Design review of an antibody Fv against F1RD40

The target was the protein with UniProt accession F1RD40, or possibly one domain of it: FNISVQSGYEAISQELCVVTCLKDLTSVVDIKTSSRPAMIGSLTDGSTETFWESGDEDKNKTKSITISCVKGINASYVSVHVDNSRDIGNKVTSMIFLCGKAVEDLCRIKQIDLDSRHMGWVTSELPGGDHHVIKIELKGPENTLRVRQVKVLGWKEGESIKIAGQISASVAQQKNCEA

The starting Fv, numbered sequentially along each chain, was: VH: QVQLVQSGAEVKKPGASVKVSCKASGYTFTDYDINWVRQATGQGLEWMGWMNPYSGDTYYAQKFQGRVTMTRNTSISTAYMELSSLRSEDTAVYYCAREGWGYDYFDYWGQGTTVTVSS VL: QSVLTQPPSVSAAPGQKVTISCSGSSSNIGDNYVSWYQQLPGTAPKLLIYDNNKRPSGIPDRFSGSKSGTSATLGITGLQTGDEADYYCGTWDSSLSAGYVFGGGTKLTVL

This is the structural model for those sequences.
Amino acid sequence: FNISVQSGYEAISQELCVVTCLKDLTSVVDIKTSSRPAMIGSLTDGSTETFWESGDEDKNKTKSITISCVKGINASYVSVHVDNSRDIGNKVTSMIFLCGKAVEDLCRIKQIDLDSRHMGWVTSELPGGDHHVIKIELKGPENTLRVRQVKVLGWKEGESIKIAGQISASVAQQKNCEA
Amino acid sequence: QVQLVQSGAEVKKPGASVKVSCKASGYTFTDYDINWVRQATGQGLEWMGWMNPYSGDTYYAQKFQGRVTMTRNTSISTAYMELSSLRSEDTAVYYCAREGWGYDYFDYWGQGTTVTVSS
Amino acid sequence: QSVLTQPPSVSAAPGQKVTISCSGSSSNIGDNYVSWYQQLPGTAPKLLIYDNNKRPSGIPDRFSGSKSGTSATLGITGLQTGDEADYYCGTWDSSLSAGYVFGGGTKLTVL
Repeated sequence: FNISVQSGYEAISQELCVVTCLKDLTSVVDIKTSSRPAMIGSLTDGSTETFWESGDEDKNKTKSITISCVKGINASYVSVHVDNSRDIGNKVTSMIFLCGKAVEDLCRIKQIDLDSRHMGWVTSELPGGDHHVIKIELKGPENTLRVRQVKVLGWKEGESIKIAGQISASVAQQKNCEA
Repeated sequence: QVQLVQSGAEVKKPGASVKVSCKASGYTFTDYDINWVRQATGQGLEWMGWMNPYSGDTYYAQKFQGRVTMTRNTSISTAYMELSSLRSEDTAVYYCAREGWGYDYFDYWGQGTTVTVSS
Repeated sequence: QSVLTQPPSVSAAPGQKVTISCSGSSSNIGDNYVSWYQQLPGTAPKLLIYDNNKRPSGIPDRFSGSKSGTSATLGITGLQTGDEADYYCGTWDSSLSAGYVFGGGTKLTVL
């Protein structure tokens, strides 16, 4: 996979070029939380100043965010924004990403552990194939926790995919593939 | 096939206790909470509490605090609900129900156990 | 103390559509997911709708659910005589003594 590059730019693999035209699909997926569903809007409003905070209906159960994709939606990445430096009593120190065809068929993809001062996005690449449900299990040292944003990146069935030219510029410009 | 099979009908006197069993099959018993719900004749549904079969943790509706105990035996995939200090108003059908994935809904129900409290 | 209010009864002819309302508050329907249960005479309740508007496997698409503000609605189209039953909404209530609550139930008669 070779792409000619000017001025020190590294060549982009053909596999990377295929994925550089990702779209933000967050508005067309169904998002469920383990508690306080009235706060789901804070996960998708594009602001890291708002938050979803887990509620007492979780009790001792695992706190989670579940994303369901309708037919024709192909999710490639899921990203979660937390801010442990601001959310001192509501920290998230571990995320477990799962996916599958249905909620009863989830397989663990990845676990990401966060330090107690983490601020920013946490991203998991999703395996290819026929996955319609993504679940993010959330753990922290307190009884409640906060998440400030969720994003889903991918493409819709029936849309053209364009190959991007540069790796460094492509990472900065993947947002421009959104229609 | 998920199935919840409950113990048979009970007749009790006021002041006694009753223990209803709920045997689960067709799924991993410890992965789903068991809730208990009762229904007096001609009345609506009344939630009593939940029990986590993995940990044994429980949460009881305030109305039943101090009178209800929910337990399990994981080796035989069976949940139990014991209600003490019975009164005539405890006469009802008692159901066990499995809490589904994503919480706060009951996807499979036992057939019900009629408990009659009469003097 | 949360109260989920349902009409005590509704009726319609076979083939018609009916809706059943469930009114609550911000601490229950407003903040939490709503489910609906069908109870045929002499039987245990059966889940019809979860997560406000989702159907479990085996429930036909003529059953639908929706939620707006502090109210939820169960819709049933193409009514059949076998739909005669009691219908209950249910949800978590996050108020004082947090717990699960059911509506009072609605008796559906198919005339």

All structures and changes in binding came from computational prediction, and none was measured experimentally.

Trial 1 made H:G102D/H:D104S/L:D31Y, in CDR-H3 and CDR-L1 (H: and L: mark the binder's heavy and light chains, and target residues have no prefix). The starting Fv could not be placed reliably on the target, so the old residues had no assignable contacts. Predicted binding remained just as poor. The mutant's placement was also uncertain, and the starting design stayed as the template, the running best on which each trial was built.

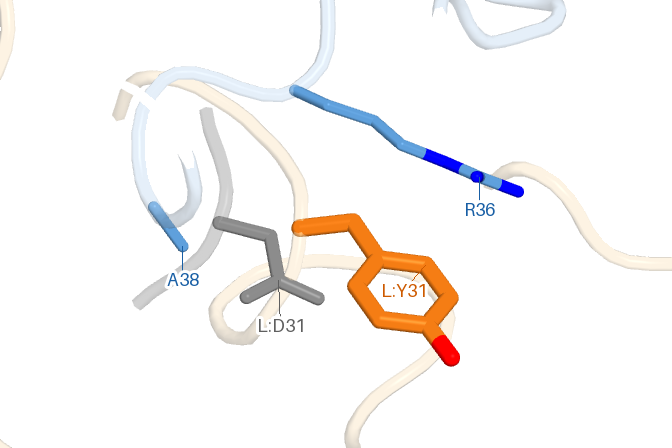
L:D31Y is shown with target R36 and A38, with the old side chain in gray, the new one in orange and target residues in blue. The close-ups each come from a single predicted structure, whose polar contacts are dashed; the description keeps to bonds found in a majority of the models.

Trial 2 tried H:G102D/H:D104Q, moving an acidic group along CDR-H3 between positions with no known partners. The design was predicted to bind no better, and it still lacked a dependable pose. It nevertheless became the template, so both mutations were carried forward.

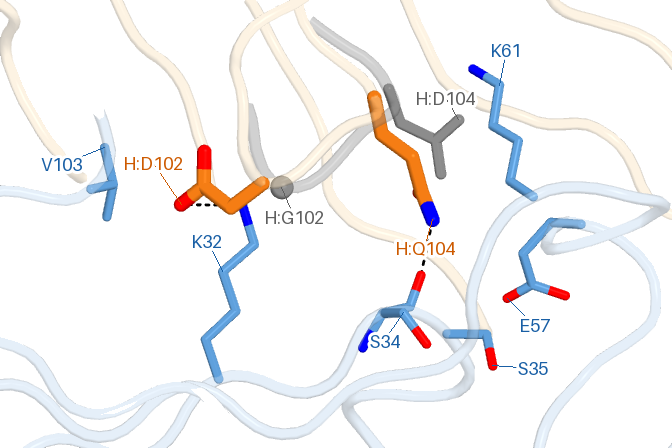
H:G102D/H:D104Q is shown with target K32, S34, S35, E57, K61 and V103.

Trial 3 combined H:D31E/H:Q104N/L:S94N, conservative changes in CDR-H1, CDR-H3 and CDR-L3, again at residues without defined contacts. Predicted binding was unchanged. No reliable interface emerged to interpret, and the mutations were dropped.

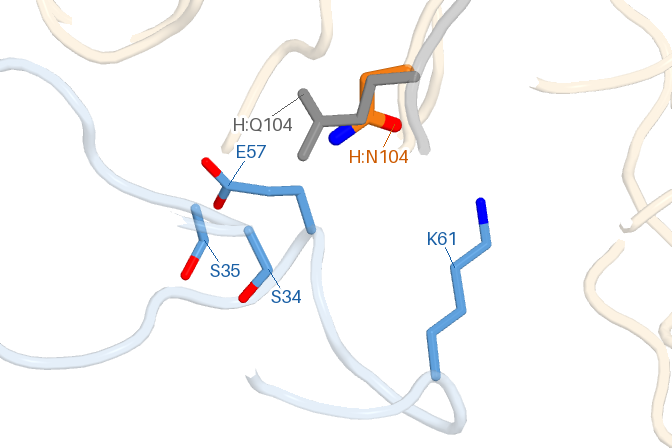
H:Q104N is shown with target S34, S35, E57 and K61.

Trial 4 introduced L:N32K/L:S35Y, replacing two small polar CDR-L1 residues whose partners were unknown. The result was a large predicted gain, and this design became the template. The Fv now had a defined pose, in which L:K32 formed salt bridges with target D56 and E57 and lay against E57, despite the like charge of R36 nearby. L:Y35 made no consistent contact. Pairing the lysine with the acidic patch was the likelier cause, although the two mutations were not tested separately.

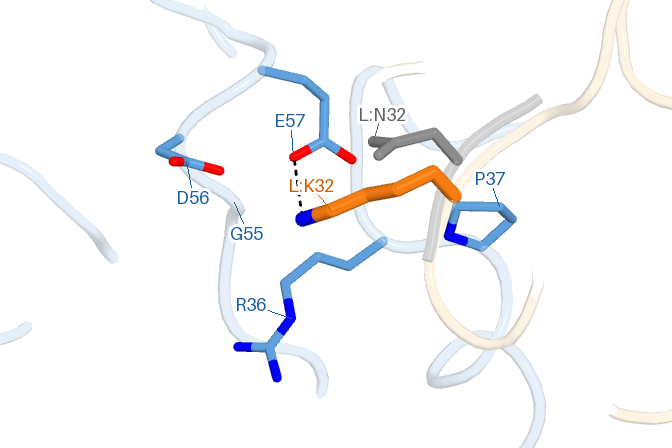
L:N32K is shown with target R36, P37, G55, D56 and E57.

Trial 5 tested L:D31V alone, at a CDR-L1 aspartate that had rested against target R36 and formed a salt bridge with it. The mutant was predicted to bind far worse and was discarded. Valine only grazed R36, P37, A38 and E57, and contacts elsewhere rearranged, with L:Y100 losing its hydrogen bond to K59. The aspartate probably mattered because it offset the charge of R36, which sat close to the positive L:K32.

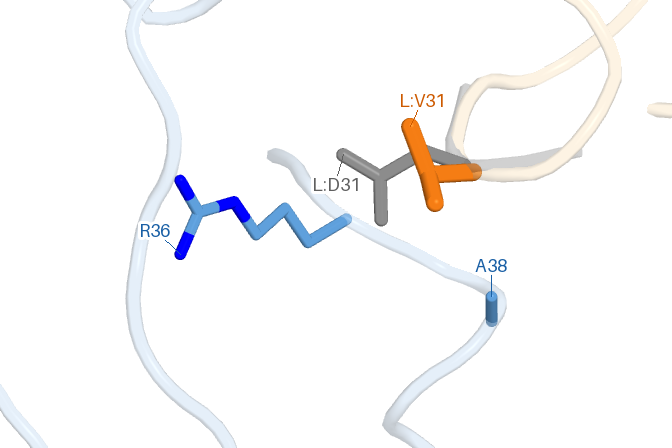
L:D31V is shown with target R36 and A38.

Trial 6 made H:W101F/L:Y35H. The CDR-H3 tryptophan had leaned on target V103, while the CDR-L1 tyrosine had no stable partner. A slight predicted gain followed, and both mutations entered the template. H:F101 touched V103 and E104, and L:H35 stayed out of steady contact. Nearby, H:D102 reached V103 and H:Y103 reached S34 and the backbone of T62, though L:W92 lost some packing. The smaller ring may have let CDR-H3 settle closer, but its effect was not isolated.

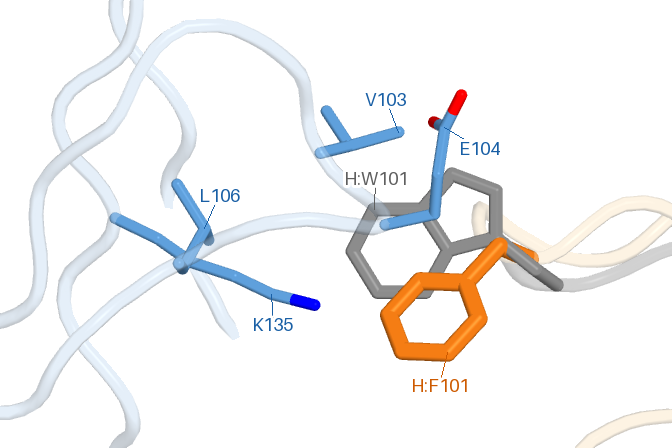
H:W101F is shown with target V103, E104, L106 and K135.

Trial 7 brought together H:F101K/H:Q104S/L:K32V/L:W92H/L:S94Q. H:F101 had contacted target V103 and E104, and H:Q104 had hydrogen-bonded to the backbone of S34 and E57. L:K32 had paired with D56 and E57, while L:W92 and L:S94 in CDR-L3 had hydrogen-bonded to D56. This set was predicted to bind worse and was not kept. The pose shifted, leaving H:K101 and H:S104 with only marginal contact. The new light-chain residues still touched the acidic patch, but valine could not form the salt bridges. That loss plausibly contributed, though any of the five mutations could have shared the blame.

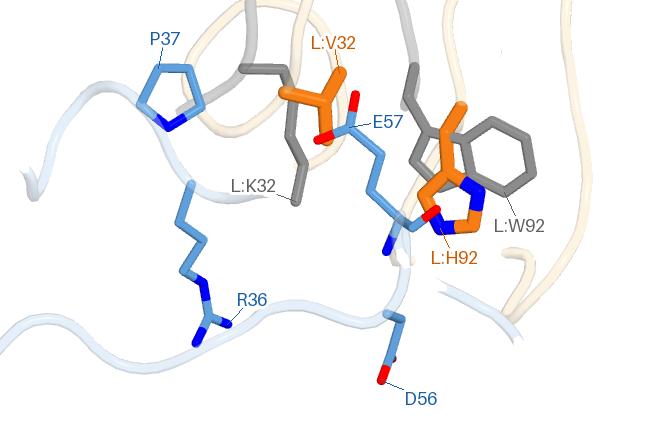
L:K32V/L:W92H is shown with target R36, P37, D56 and E57.

Trial 8 applied H:D33Q/L:D31V/L:Y33Q/L:D51Y/L:A98Y. The aspartates had all formed salt bridges with the target: H:D33 in CDR-H1 with K59 and K61, L:D31 with R36, and L:D51 in CDR-L2 with K32. L:Y33 had lain against K32 and P37 and bonded to the backbone of T33, while L:A98 had only brushed D56. The predicted loss was large, and the template stood. The Fv could no longer be placed with confidence. Removing acids that faced basic residues was a likely cause, but L:D31V had been very damaging alone, so the cost of the others remained unknown.

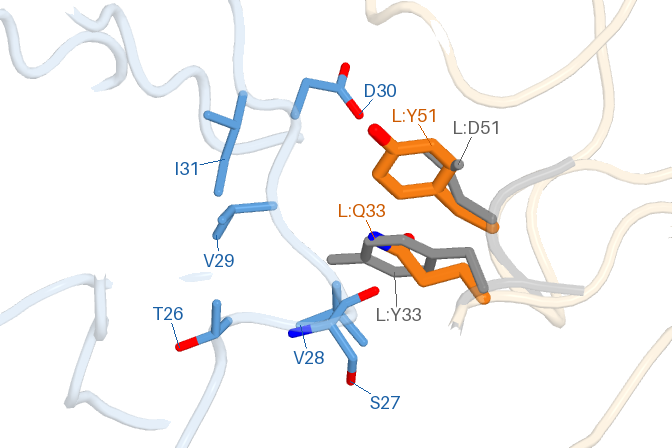
L:Y33Q/L:D51Y is shown with target T26, S27, V28, V29, D30 and I31, with the old binder superimposed on the new pose.

Trial 9 made H:D31R/H:N35H/H:F101Y/H:Q104P/L:Y100V. Of the old residues, only H:F101, on target V103 and E104, and H:Q104, on S34 and E57, had held steady contacts. The design was predicted to bind better, and all five mutations passed into the template. H:Y101 packed against T66, V103 and K135, hydrogen-bonded to T66 and K135, and bonded through its backbone to K32. H:P104 rested on E57, H:R31 skimmed E104, and H:H35 and L:V100 had no regular partners. H:D102 gave up K32 and gained a hydrogen bond to S64. Proline may have stiffened CDR-H3 in a suitable shape, but no single mutation could be credited.

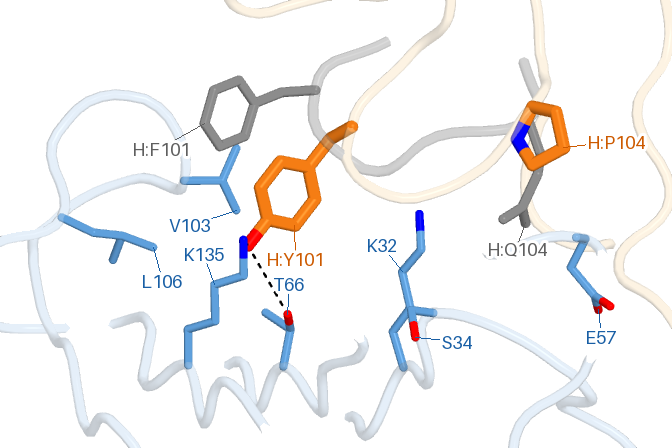
H:F101Y/H:Q104P is shown with target K32, S34, E57, T66, V103, L106 and K135.

Trial 10 tested H:R31S/H:Y101L, replacing the arginine at the edge of target E104 and the tyrosine that met K32, T66, V103 and K135. Predicted binding stayed about level, and the template was retained. H:S31 had no lasting contact, H:L101 touched only V103, and H:D102 lost its bond to S64. This suggested that the tyrosine's hydrogen bonds were dispensable and that hydrophobic contact with V103 could suffice.

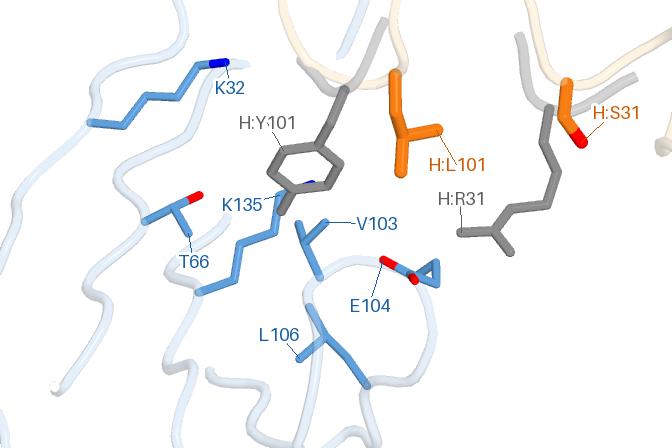
H:R31S/H:Y101L is shown with target K32, T66, V103, E104, L106 and K135.

Trial 11 changed the same residues, starting from the same contacts, with H:R31D/H:Y101W. It produced a predicted loss and was set aside. H:W101, like leucine, touched only target V103, and H:D31 had no steady partner. H:D102 lost S64 and traded its salt bridge with K135 for one with K32, while H:N52 lost its bond to N60. The bulky indole may have displaced the loop, consistent with trial 6, although an aspartate near the acidic E104 could also have been unfavorable.

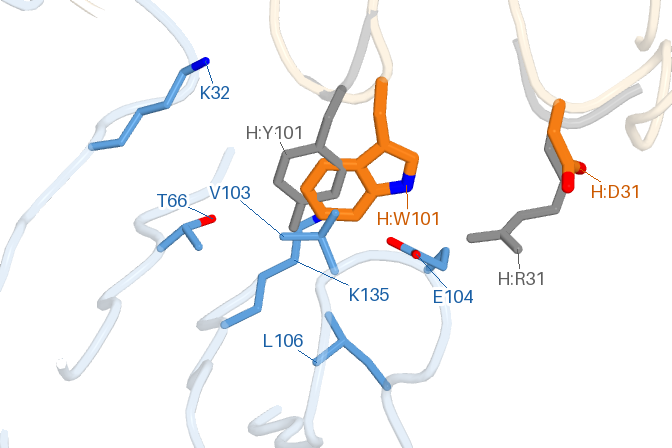
H:R31D/H:Y101W is shown with target K32, T66, V103, E104, L106 and K135.

Trial 12 tried H:R31S/L:V100I. The arginine had made glancing contact with target E104, and the CDR-L3 valine had made none that persisted. There was little change in predicted binding, and neither mutation was adopted. H:S31 just reached K61, L:I100 found no partner, and L:Y33 lost its bond to the T33 backbone. Both positions appeared peripheral enough to tolerate these changes.

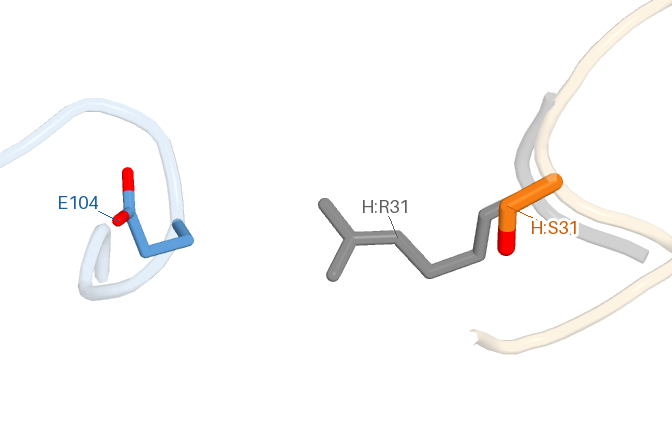
H:R31S is shown with target E104.

Trial 13 made H:N52T in CDR-H2, where the asparagine had hydrogen-bonded to target N60. The mutant was predicted to bind slightly better and became the template. Threonine bonded to N60 as well, so the contacts did not explain the difference.

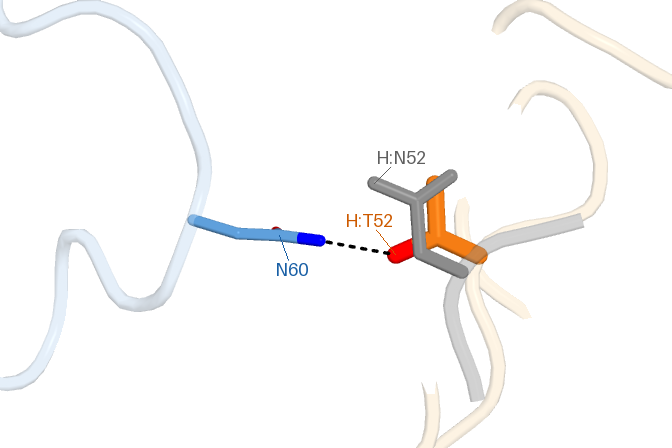
H:N52T is shown with target N60.

Trial 14 introduced H:E99D/H:Y103N in CDR-H3. The glutamate had formed a salt bridge with target K59, and the tyrosine had covered S34 and E57 and hydrogen-bonded to E57. A large predicted loss ruled the pair out. H:D99 paired with K61 instead, and H:N103 scarcely reached the target. H:D33 also lost K59, and H:W50 and H:T52 lost N60. The shorter side chains probably could not span the same gaps, though their separate effects were unresolved.

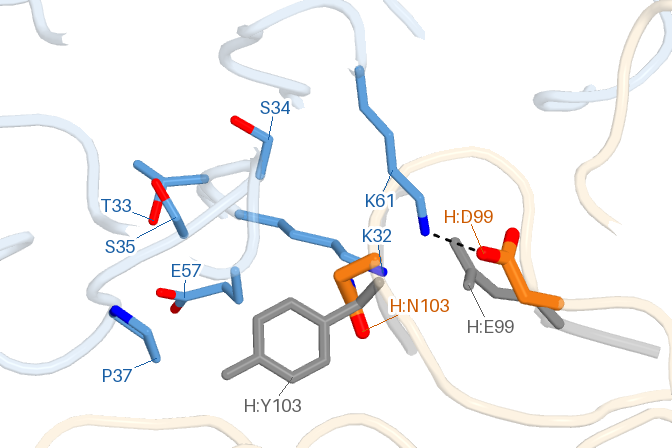
H:E99D/H:Y103N is shown with target K32, T33, S34, S35, P37, E57 and K61.

The best design came from trial 13 and differed from the start by H:D31R/H:N35H/H:N52T/H:W101Y/H:G102D/H:D104P/L:N32K/L:S35H. It had a confidently modelled interface and was predicted to bind far better than the starting Fv. Its sequence was: VH: QVQLVQSGAEVKKPGASVKVSCKASGYTFTRYDIHWVRQATGQGLEWMGWMTPYSGDTYYAQKFQGRVTMTRNTSISTAYMELSSLRSEDTAVYYCAREGYDYPYFDYWGQGTTVTVSS VL: QSVLTQPPSVSAAPGQKVTISCSGSSSNIGDKYVHWYQQLPGTAPKLLIYDNNKRPSGIPDRFSGSKSGTSATLGITGLQTGDEADYYCGTWDSSLSAGVVFGGGTKLTVL

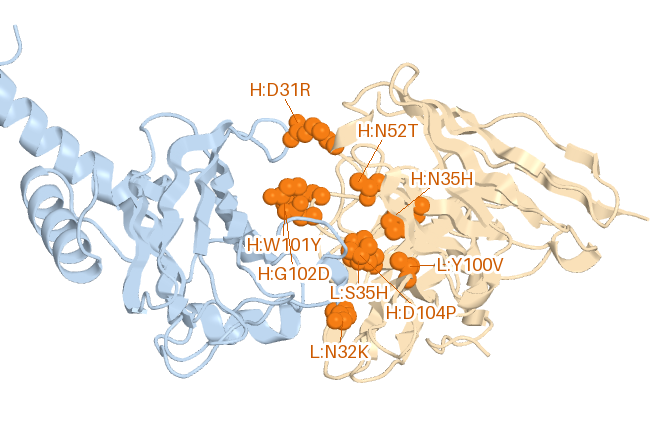
The whole final complex is shown with the target in pale blue, the binder in pale orange and side chains that differ from the start as orange spheres.

Overall, the predictions favored a binder that matched this target's mixed charges. The clearest evidence lay in CDR-L1, with an acid at L:31 facing target R36 and, less directly, a lysine at L:32 facing D56 and E57. L:W92 and L:S94 added hydrogen bonds to D56, and L:Y33 covered K32 and P37. Further salt bridges, not tested individually, joined H:D33 and H:E99 to K59, H:D102 to K135, L:D51 to K32 and L:K54 to D30.

In the heavy chain, the predictions favored tyrosine or leucine at H:101 against V103, tyrosine at H:103 and proline at H:104 against E57, and threonine at H:52 meeting N60 alongside H:W50 and H:D57. H:31 and L:100 allowed some variation. The change most clearly to avoid was replacing the acid at L:31 with a hydrophobic residue. Combined mutations also argued against removing the L:32 lysine, shortening H:E99 and H:Y103, and pairing tryptophan at H:101 with aspartate at H:31.